# Fitting an antibody Fv to an archaeal thioredoxin

The target was a thioredoxin from Archaea: MRGEPEKPSIWRDGEVVELNEANFDEAISKASKPVLIDFWAVWCPPCMVMSPIVEELARDYAGRAYFAKVNVDENQRLALRFRVMSIPSFLLFKDGRLIDRVVGAVGRGGLEAMLRRVL

The starting Fv, with heavy chain (HC) and light chain (LC) each numbered sequentially: VH: QVQLQQSGAEVKKPGSSVKVSCKASGGTFSRSSISWVRQAPGQGLEWMGGIVPIFGTTNYAQKFQGRVTITADESTSTAYMELSSLRSEDTAVYYCAQIKIFGSYIEYWGKGTLVTVSS VL: SYVLTQPPSASGTPGQRVAISCSGSNSNIGSNGAHWYQQLPGAAPKLLIYSNNQRPSGVPDRFSGSNSGTSASLAISRLQSEDEADYYCAAFDHLLLVYVFGGGTKVTVL

A model of the two together, with the target as the first chain:
């Protein structure tokens, strides 16, 4: 009858979840809320400016949206798949589909404007 | 202090192809975005497409989709733009331009390559 | 036609202020900001203003940028004869995944 327990969701309210090539598709398909994903790298100074802002948003929007990050150095195939032309890039998913993106260090206000389109 | 050196002027016949090169120095080629922008005589700037060498990501303006191919050779820090099925209205100066991967604006421009298409 | 809309020309006398408008949409200027390029006669374009209002090193402070909603504006104060050039606004469009330009504005110093 059952051989394996159902895997728990990777999503944790209030936290920025790390996504990679191995877990991306399952994570997005199982997301019951909108997901904002930060495509970033350690050698990207504006990404470092935005990282704490994404962490703040994850806490403030806990229960309303999920938040994730993808390190593009470690996940170049994901960057290619989503046609990332510059970083940081912020991709918004709803119901398993990419519905919006914003590029650059747009600040908290820019990300909140993006989130308002789905909340 | 990025320097972008482009290949020399070319004269082409209708129906042929042209391949323009752009060699970058003084920066990190693989972690940049290289764009191609053209300008016909007396006309404005027209973005054709771009590549991010570290990811292999390419995007093309719809007008050029199917006729333009942009490639990069990381070992020589050189980007290439090939435009096929040339017509007289393709006579223009073709610029390569570097966008910092952490931005959405062109920071450095090549000097341009004149391509003349005449029978 | 161009995705971003600029007036085709503008003029002023030395010392005057000239402003150039640029109209876009939510998917370009509204979300990603506008950038401005100066093209002197016979030269390649050169970055003048980025991210709506940021001035690169070496650009005189008489050049300034602003934005409101889906529109941007370039202002040239204390106009000088060397400011006679073509000026282009540009933005990344995140729906089209392309960089878009306005048609350019020719500034004439009378």
């Amino acid at each position: 009858m059952r051989g394996e327990p159902e895997k728990p969701s990777i999503w944790r309210d209030g936290e920025v979840v790390e996504l990679n090539e191995a877990n991306f598709d399952e994570a997005i398909s199982k997301a019951s809320k909108p997901v904002l994903i930060d495509f970033w790298a350690v050698w990207c100074p504006p990404c470092m400016v935005m990282s704490p802002i994404v962490e703040e948003l994850a806490r403030d929007y806990a229960g309303r949206a999920y938040f994730a990050k993808v390190n593009v150095d470690e996940n170049q195939r994901l960057a290619l798949r989503f046609r990332v032309m510059s970083i940081p890039s912020f991709l918004l998913f709803k119901d398993g589909r990419l519905i919006d993106r914003v590029v650059g260090a747009v600040g908290r206000g820019g990300l909140e404007a993006m989130l308002r389109r789905v909340l | 202090q990025v320097q972008l050196q482009q290949s020399g002027a070319e004269v082409k016949k209708p129906g042929s192809s042209v391949k323009v090169s752009c060699k970058a120095s003084g920066g990190t080629f693989s972690r940049s975005s290289i764009s191609w922008v053209r300008q016909a005589p007396g006309q404005g700037l027209e973005w054709m497409g771009g590549i991010v060498p570290i990811f292999g990501t390419t995007n093309y303006a719809q007008k050029f989709q199917g006729r333009v191919t942009i490639t990069a050779d990381e070992s020589t820090s050189t980007a290439y733009m090939e435009l096929s099925s040339l017509r007289s209205e393709d006579t223009a100066v073709y610029y390569c331009a570097q966008i910092k991967i952490f931005g959405s604006y062109i920071e450095y421009w090549g000097k341009g390559t004149l391509v003349t298409v005449s029978s | 036609s161009y995705v971003l809309t600029q007036p085709p020309s503008a003029s002023g006398t030395p010392g005057q202020r000239v402003a150039i408008s640029c109209s876009g949409s939510n998917s370009n200027i509204g979300s990603n900001g506008a950038h401005w390029y100066q093209q002197l006669p016979g030269a390649a374009p050169k970055l003048l203003i980025y991210s709506n209002n940021q001035r690169p090193s070496g650009v005189p402070d008489r050049f300034s940028g602003s934005n409101s909603g889906t529109s941007a504006s370039l202002a040239i104060s204390r106009l000088q004869s060397e400011d006679e050039a073509d000026y282009y606004c540009a933005a990344f469009d995140h729906l089209l995944l392309v960089y878009v330009f306005g048609g350019g504005t020719k500034v004439t110093v009378l």

All structures and effects on binding described here were computed predictions, not measurements.

## The CDR-H2 and CDR-H3 loops

The first variant carried histidine in place of HC Phe55, tyrosine in place of HC Phe102 and glutamate in place of LC Leu97, and it ranked far worse than the starting design. Originally, HC Phe55 in CDR-H2 lay against target Val72, Gln76, Ala79 and Val84. HC Phe102 in CDR-H3 covered target Trp43, Cys44, Pro45 and Pro46, while LC Leu97 in CDR-L3 rested on target Arg101.

The variant could not be placed reliably on the target. Each mutation added polarity, which may have weakened hydrophobic packing, but none could be blamed individually. The starting design remained the incumbent, the best design so far and the parent of the next variant.

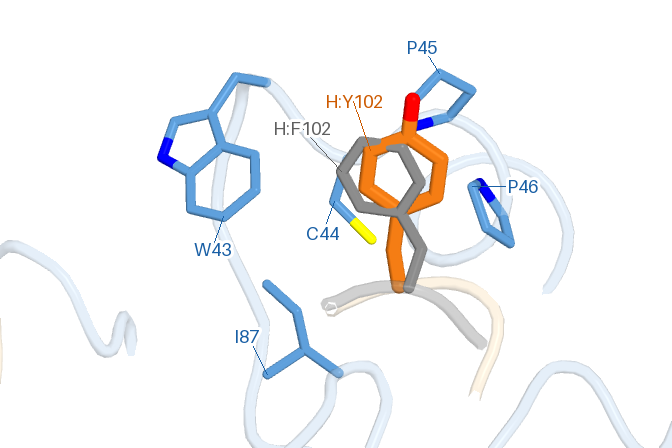
Tyrosine (orange) in place of HC Phe102 (gray), with target Trp43, Cys44, Pro45, Pro46 and Ile87 in blue. These views use one predicted model apiece and draw its polar contacts as dashes; some don't hold up in repeat predictions, and the text doesn't count them.

Glutamine in place of HC Phe55, tried alone, was predicted to be strongly deleterious. No dependable binding arrangement emerged. The phenyl ring had occupied a mostly nonpolar patch between a target helix and target Val84, and a flexible, polar amide probably could not cover that surface as well.

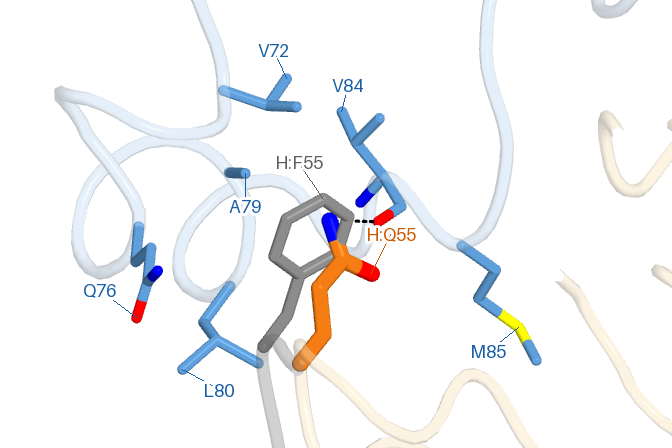
Glutamine in place of HC Phe55, near target Val72, Gln76, Ala79 and Val84.

With tyrosine in place of HC Ile101, the design ranked lower. The isoleucine had nestled against target Trp43, Ser86 and Ile87, its backbone hydrogen-bonded to that of Ile87. Tyrosine preserved these contacts, reached target Met85, and added hydrogen bonds to the backbone of target Val84 and from its own backbone to target Ser86.

However, HC Thr57 lost its hydrogen bond to the Val84 backbone. The larger side chain may have displaced a well-placed interaction, a reminder that added contacts need not improve an interface. The mutation was discarded.

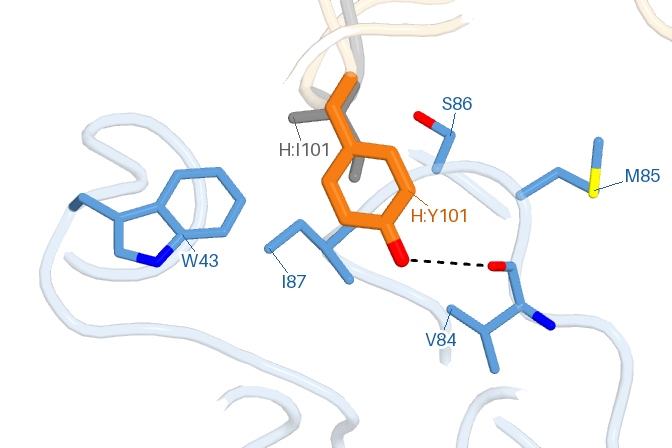
Tyrosine in place of HC Ile101, with target Trp43 and Val84 through Ile87.

A large predicted loss came from combining phenylalanine in place of HC Arg31, glutamine in place of HC Thr58 and histidine in place of HC Ile101. In the incumbent, HC Arg31 of CDR-H1 and HC Ile101 both leaned on target Trp43, and the HC Thr58 backbone hydrogen-bonded to target Arg83. The variant's placement was too uncertain to assign new contacts. A polar ring may have fitted poorly at HC 101, much as tyrosine seemed to, although the other mutations could also have been responsible.

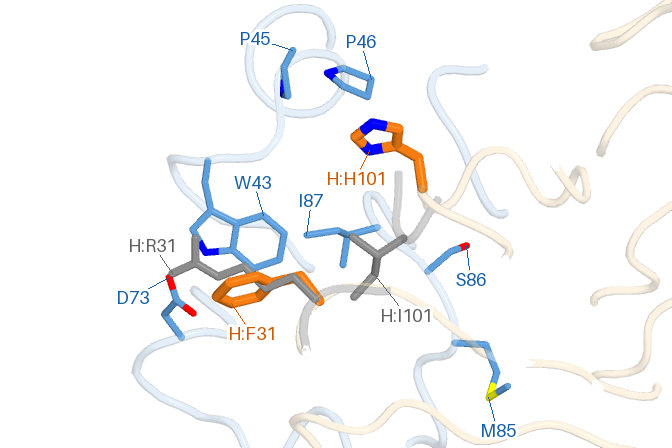
Histidine in place of HC Ile101 and phenylalanine in place of HC Arg31, overlaid on the incumbent's pose near target Trp43, Asp73 and Ile87.

## Around target Met85

Methionine in place of HC Thr57 was predicted to diminish binding. This CDR-H2 threonine had touched target Arg83 and Met85 while hydrogen-bonding to the backbone of target Val84. Methionine spread across target Leu80, Arg83, Val84 and Met85, and LC Phe92 gained contact with Met85, but the hydrogen bond disappeared along with the hydroxyl. Once again, broader packing apparently failed to make up for that bond, and threonine stayed.

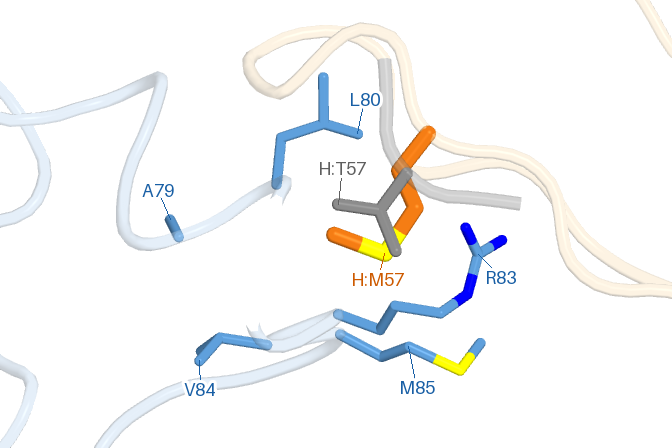
Methionine in place of HC Thr57, beside target Leu80, Arg83, Val84 and Met85.

The next variant had methionine in place of HC Ile51, arginine in place of HC Val52 and arginine in place of HC Lys100, and it ranked far lower. HC Val52 had sat directly against target Met85, whereas HC Ile51 only grazed that residue and HC Lys100 only grazed target Ser86. No reliable complex was obtained. A long, charged side chain at a compact hydrophobic contact made HC 52 a plausible culprit, though its effect was not isolated.

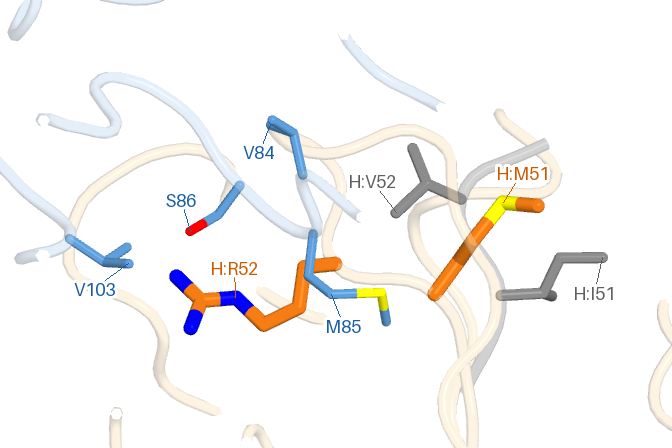
Arginine in place of HC Val52 and methionine in place of HC Ile51, overlaid on the incumbent's pose near target Val84, Met85 and Ser86.

Alanine in place of HC Arg31, isoleucine in place of HC Ser33 and valine in place of HC Phe102 were together predicted to be highly deleterious. HC Ser33 had made only glancing contact with target Met85, but the other two residues had both helped cover target Trp43. Shortening them may have exposed its indole ring and the nearby prolines. Without a trustworthy model of the complex, this remained an inference.

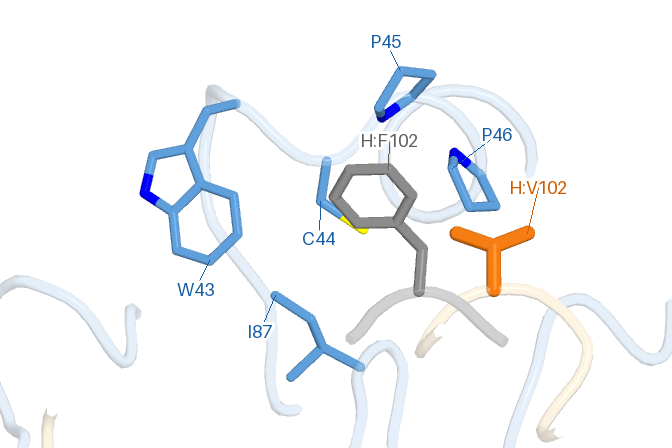
Valine in place of HC Phe102, overlaid on the incumbent's pose beside target Trp43 through Pro46.

## CDR-L3 and the heavy-chain loops

Methionine in place of LC Leu97 was predicted to be neutral. It kept leucine's contact with target Arg101 and extended to target Arg83, while the HC Thr58 backbone lost its hydrogen bond to Arg83. These changes may have cancelled out, or neither may have mattered much. The incumbent was retained.

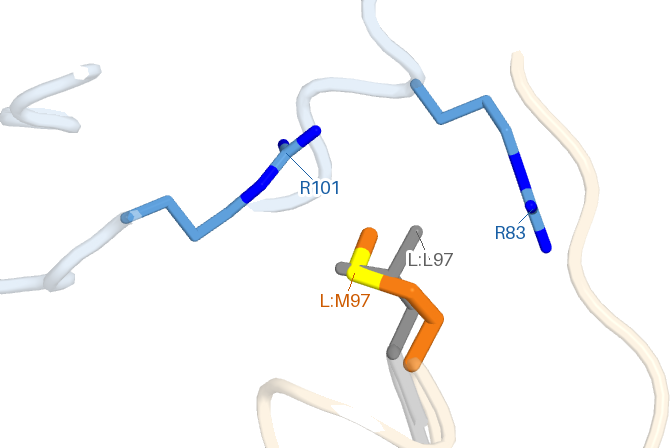
Methionine in place of LC Leu97, with target Arg83 and Arg101.

Isoleucine in place of LC Leu97 ranked about level with the incumbent. It only brushed target Arg83, Met85 and Arg101, and the HC Thr58 hydrogen bond was again lost. Since nothing obvious compensated, both that bond and close packing at LC 97 appeared to contribute little. Leucine was kept.

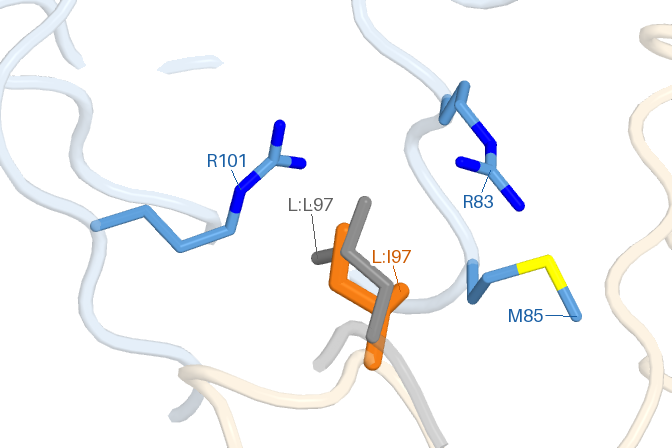
Isoleucine in place of LC Leu97, with target Arg83, Met85 and Arg101.

Leucine in place of HC Gly50, leucine in place of HC Val52 and tryptophan in place of HC Phe102 gave a large predicted loss. HC Gly50 had lain at the fringe of target Met85, HC Val52 against it, and HC Phe102 over target Trp43 through Pro46. The variant found no convincing orientation. Enlarging two residues beside Met85 could have crowded it, and the tryptophan's own effect could not be separated from theirs.

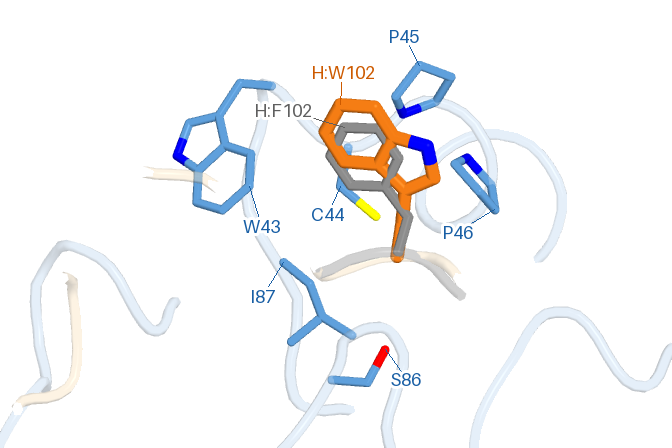
Tryptophan in place of HC Phe102, near target Trp43 through Pro46, Ser86 and Ile87.

Methionine in place of HC Ile54 was predicted to boost binding, and this variant became the incumbent. The CDR-H2 isoleucine had scarcely reached target Asp73 and Gln76. Methionine settled against both and also met target Trp43, while LC His94 gained contact with target Val102. The longer, unbranched side chain probably bridged a gap that isoleucine had left open.

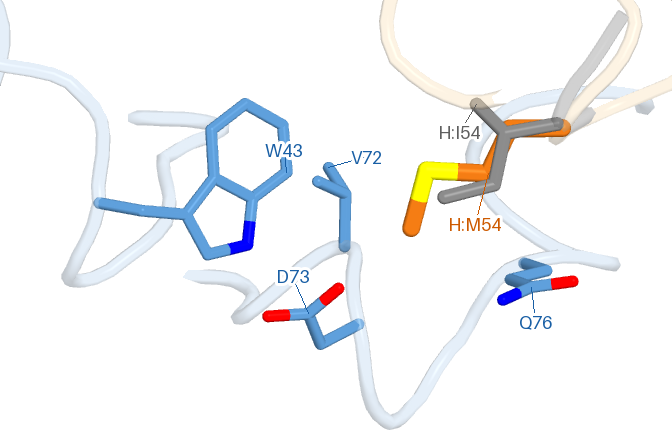
Methionine in place of HC Ile54, with target Trp43, Val72, Asp73 and Gln76.

On this background, aspartate in place of LC His94 ranked about the same. Histidine had hydrogen-bonded to the backbone of target Arg101 and rested against target Val102, whereas aspartate merely skimmed target Val103. Giving up these contacts at no evident cost suggested that this part of the target strand contributed little. The mutation was not carried forward.

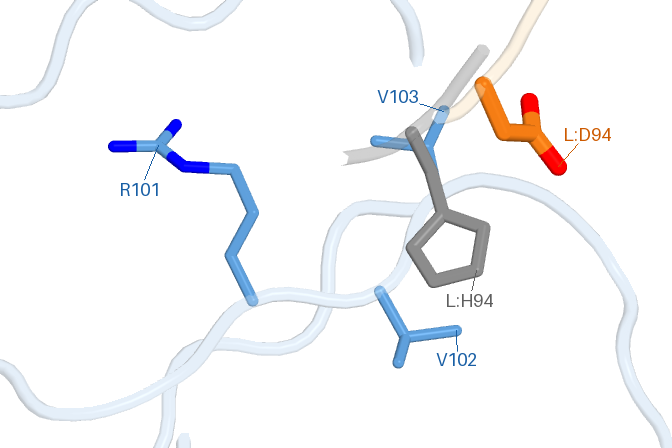
Aspartate in place of LC His94, beside target Arg101, Val102 and Val103.

## Along the target loop from Arg83 to Ile87

Phenylalanine in place of HC Gly50, lysine in place of HC Gly56 and phenylalanine in place of HC Asn59 were predicted to diminish binding sharply. HC Asn59 had hydrogen-bonded to target Arg83 and lain against target Met85. HC Gly50 and Gly56 had been in marginal contact with target Met85 and Leu80, respectively. The variant had no well-defined bound position. Crowding by the rings, loss of the hydrogen bond and the added charge were all possible causes.

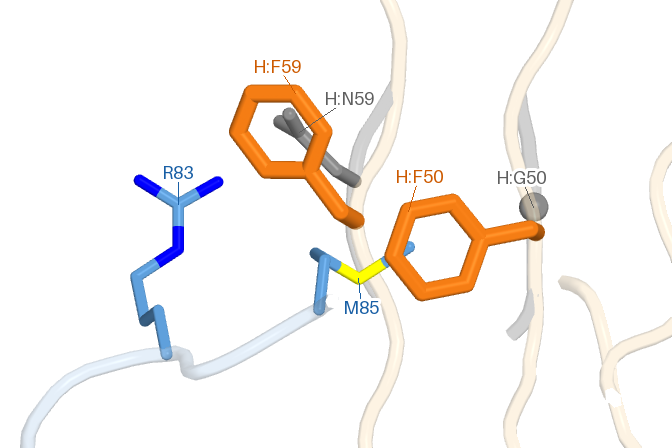
Phenylalanines in place of HC Asn59 and HC Gly50, overlaid on the incumbent's pose near target Arg83 and Met85.

Histidine in place of HC Val52, as a single mutation, ranked far worse. Valine had offered target Met85 a small nonpolar surface, and with histidine the complex could no longer be modelled with confidence. The arginine and leucine variants at this position had also fared badly, albeit with other mutations present. Because leucine is itself nonpolar, limited room was the simplest explanation consistent with all three.

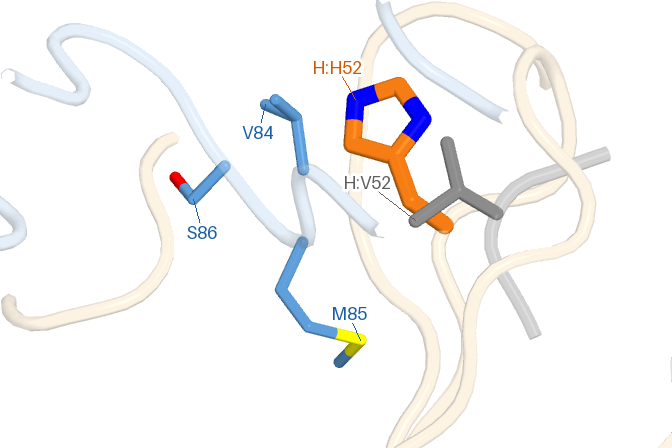
Histidine in place of HC Val52, with target Val84, Met85 and Ser86.

Leucine in place of HC Ile101 produced a predicted gain and joined HC Met54 in the incumbent. Leucine retained the packing against target Trp43 and Ile87, along with the hydrogen bonds from its backbone to target Ser86 and Ile87. It also packed against Ser86, which isoleucine had not done in the preceding incumbent, and HC Phe55 gained contact with target Leu80. Moving the branch point one carbon outward probably improved the fit without the bulk or polarity of tyrosine and histidine.

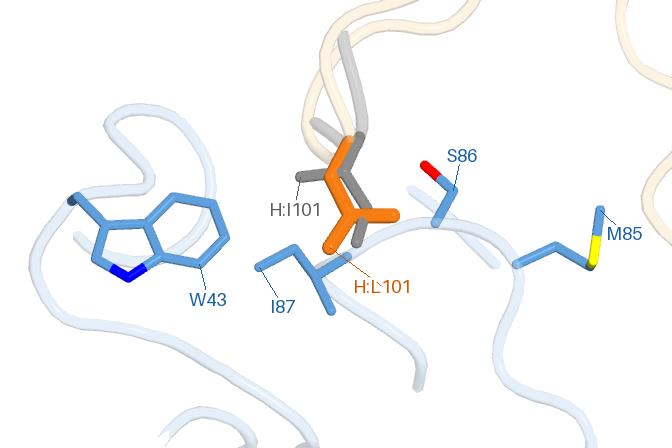
Leucine in place of HC Ile101, with target Trp43, Met85, Ser86 and Ile87.

Threonine in place of HC Ser33, tryptophan in place of HC Phe102 and isoleucine in place of HC Gly103 were jointly predicted to be beneficial, and all were kept. In the incumbent, HC Ser33 had no consistent target contact, but threonine hydrogen-bonded to the backbone of target Met85. Tryptophan covered the same target stretch as phenylalanine, Trp43 through Pro46. Isoleucine only lightly touched target Ser86 and lacked the hydrogen bond that glycine's backbone had made to it.

The new bond and broader ring may have outweighed that loss, but no single mutation could be credited. Because tryptophan was accommodated here, the earlier loss involving it more likely arose from the leucines at HC 50 and 52.

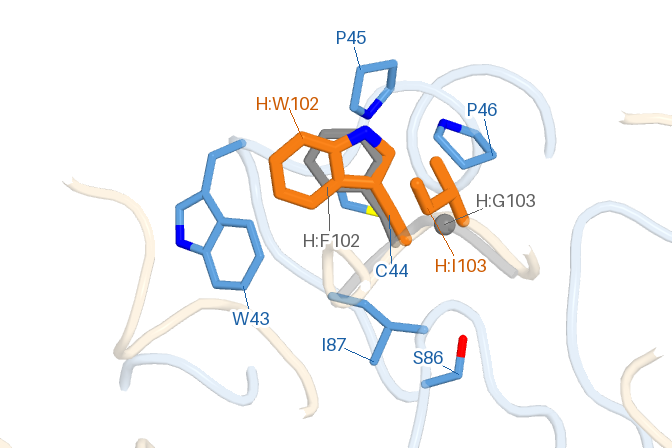
Tryptophan in place of HC Phe102 and isoleucine in place of HC Gly103, near target Trp43 through Pro46 and Ser86.

## The whole interface

The best design overall carried HC Thr33, Met54, Leu101, Trp102 and Ile103, with the LC unchanged. It ranked far higher than the starting design, and its interface was predicted with confidence.

Its sequence was: VH: QVQLQQSGAEVKKPGSSVKVSCKASGGTFSRSTISWVRQAPGQGLEWMGGIVPMFGTTNYAQKFQGRVTITADESTSTAYMELSSLRSEDTAVYYCAQIKLWISYIEYWGKGTLVTVSS VL: SYVLTQPPSASGTPGQRVAISCSGSNSNIGSNGAHWYQQLPGAAPKLLIYSNNQRPSGVPDRFSGSNSGTSASLAISRLQSEDEADYYCAAFDHLLLVYVFGGGTKVTVL

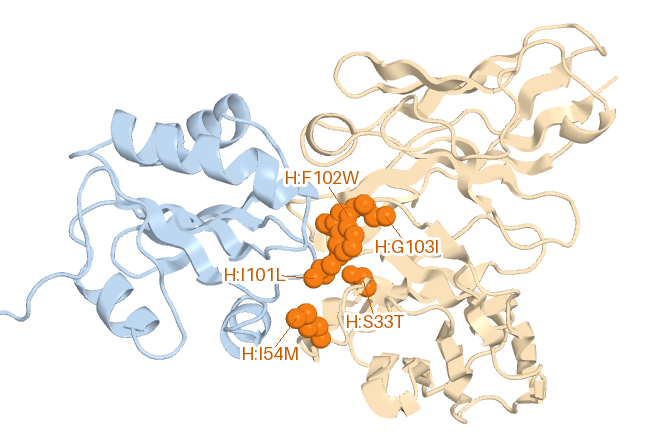
The final complex, with the target in pale blue, the binder in pale orange and side chains that differ from the start as orange spheres.

The predictions favored a binder whose heavy chain covered the target's nonpolar patches and hydrogen-bonded to the backbone of its Arg83 to Ile87 loop. That meant phenylalanine at HC 55 against the helix, a flexible methionine at HC 54 reaching target Trp43, an aliphatic leucine at HC 101, and a large aromatic ring at HC 102 over target Trp43 through Pro46. Around target Met85, they favored a compact valine at HC 52 and a hydrogen-bonding threonine at HC 57. Support for HC Thr33 and Asn59, as for the ring at HC 102, came only from combined mutations.

The predictions disfavored polar replacements at HC 55, polar rings at HC 101, added bulk at HC 52 and possibly HC 50, and trading the HC Thr57 hydrogen bond for more packing. LC 94 and 97 tolerated the mutations tried but offered no predicted gain.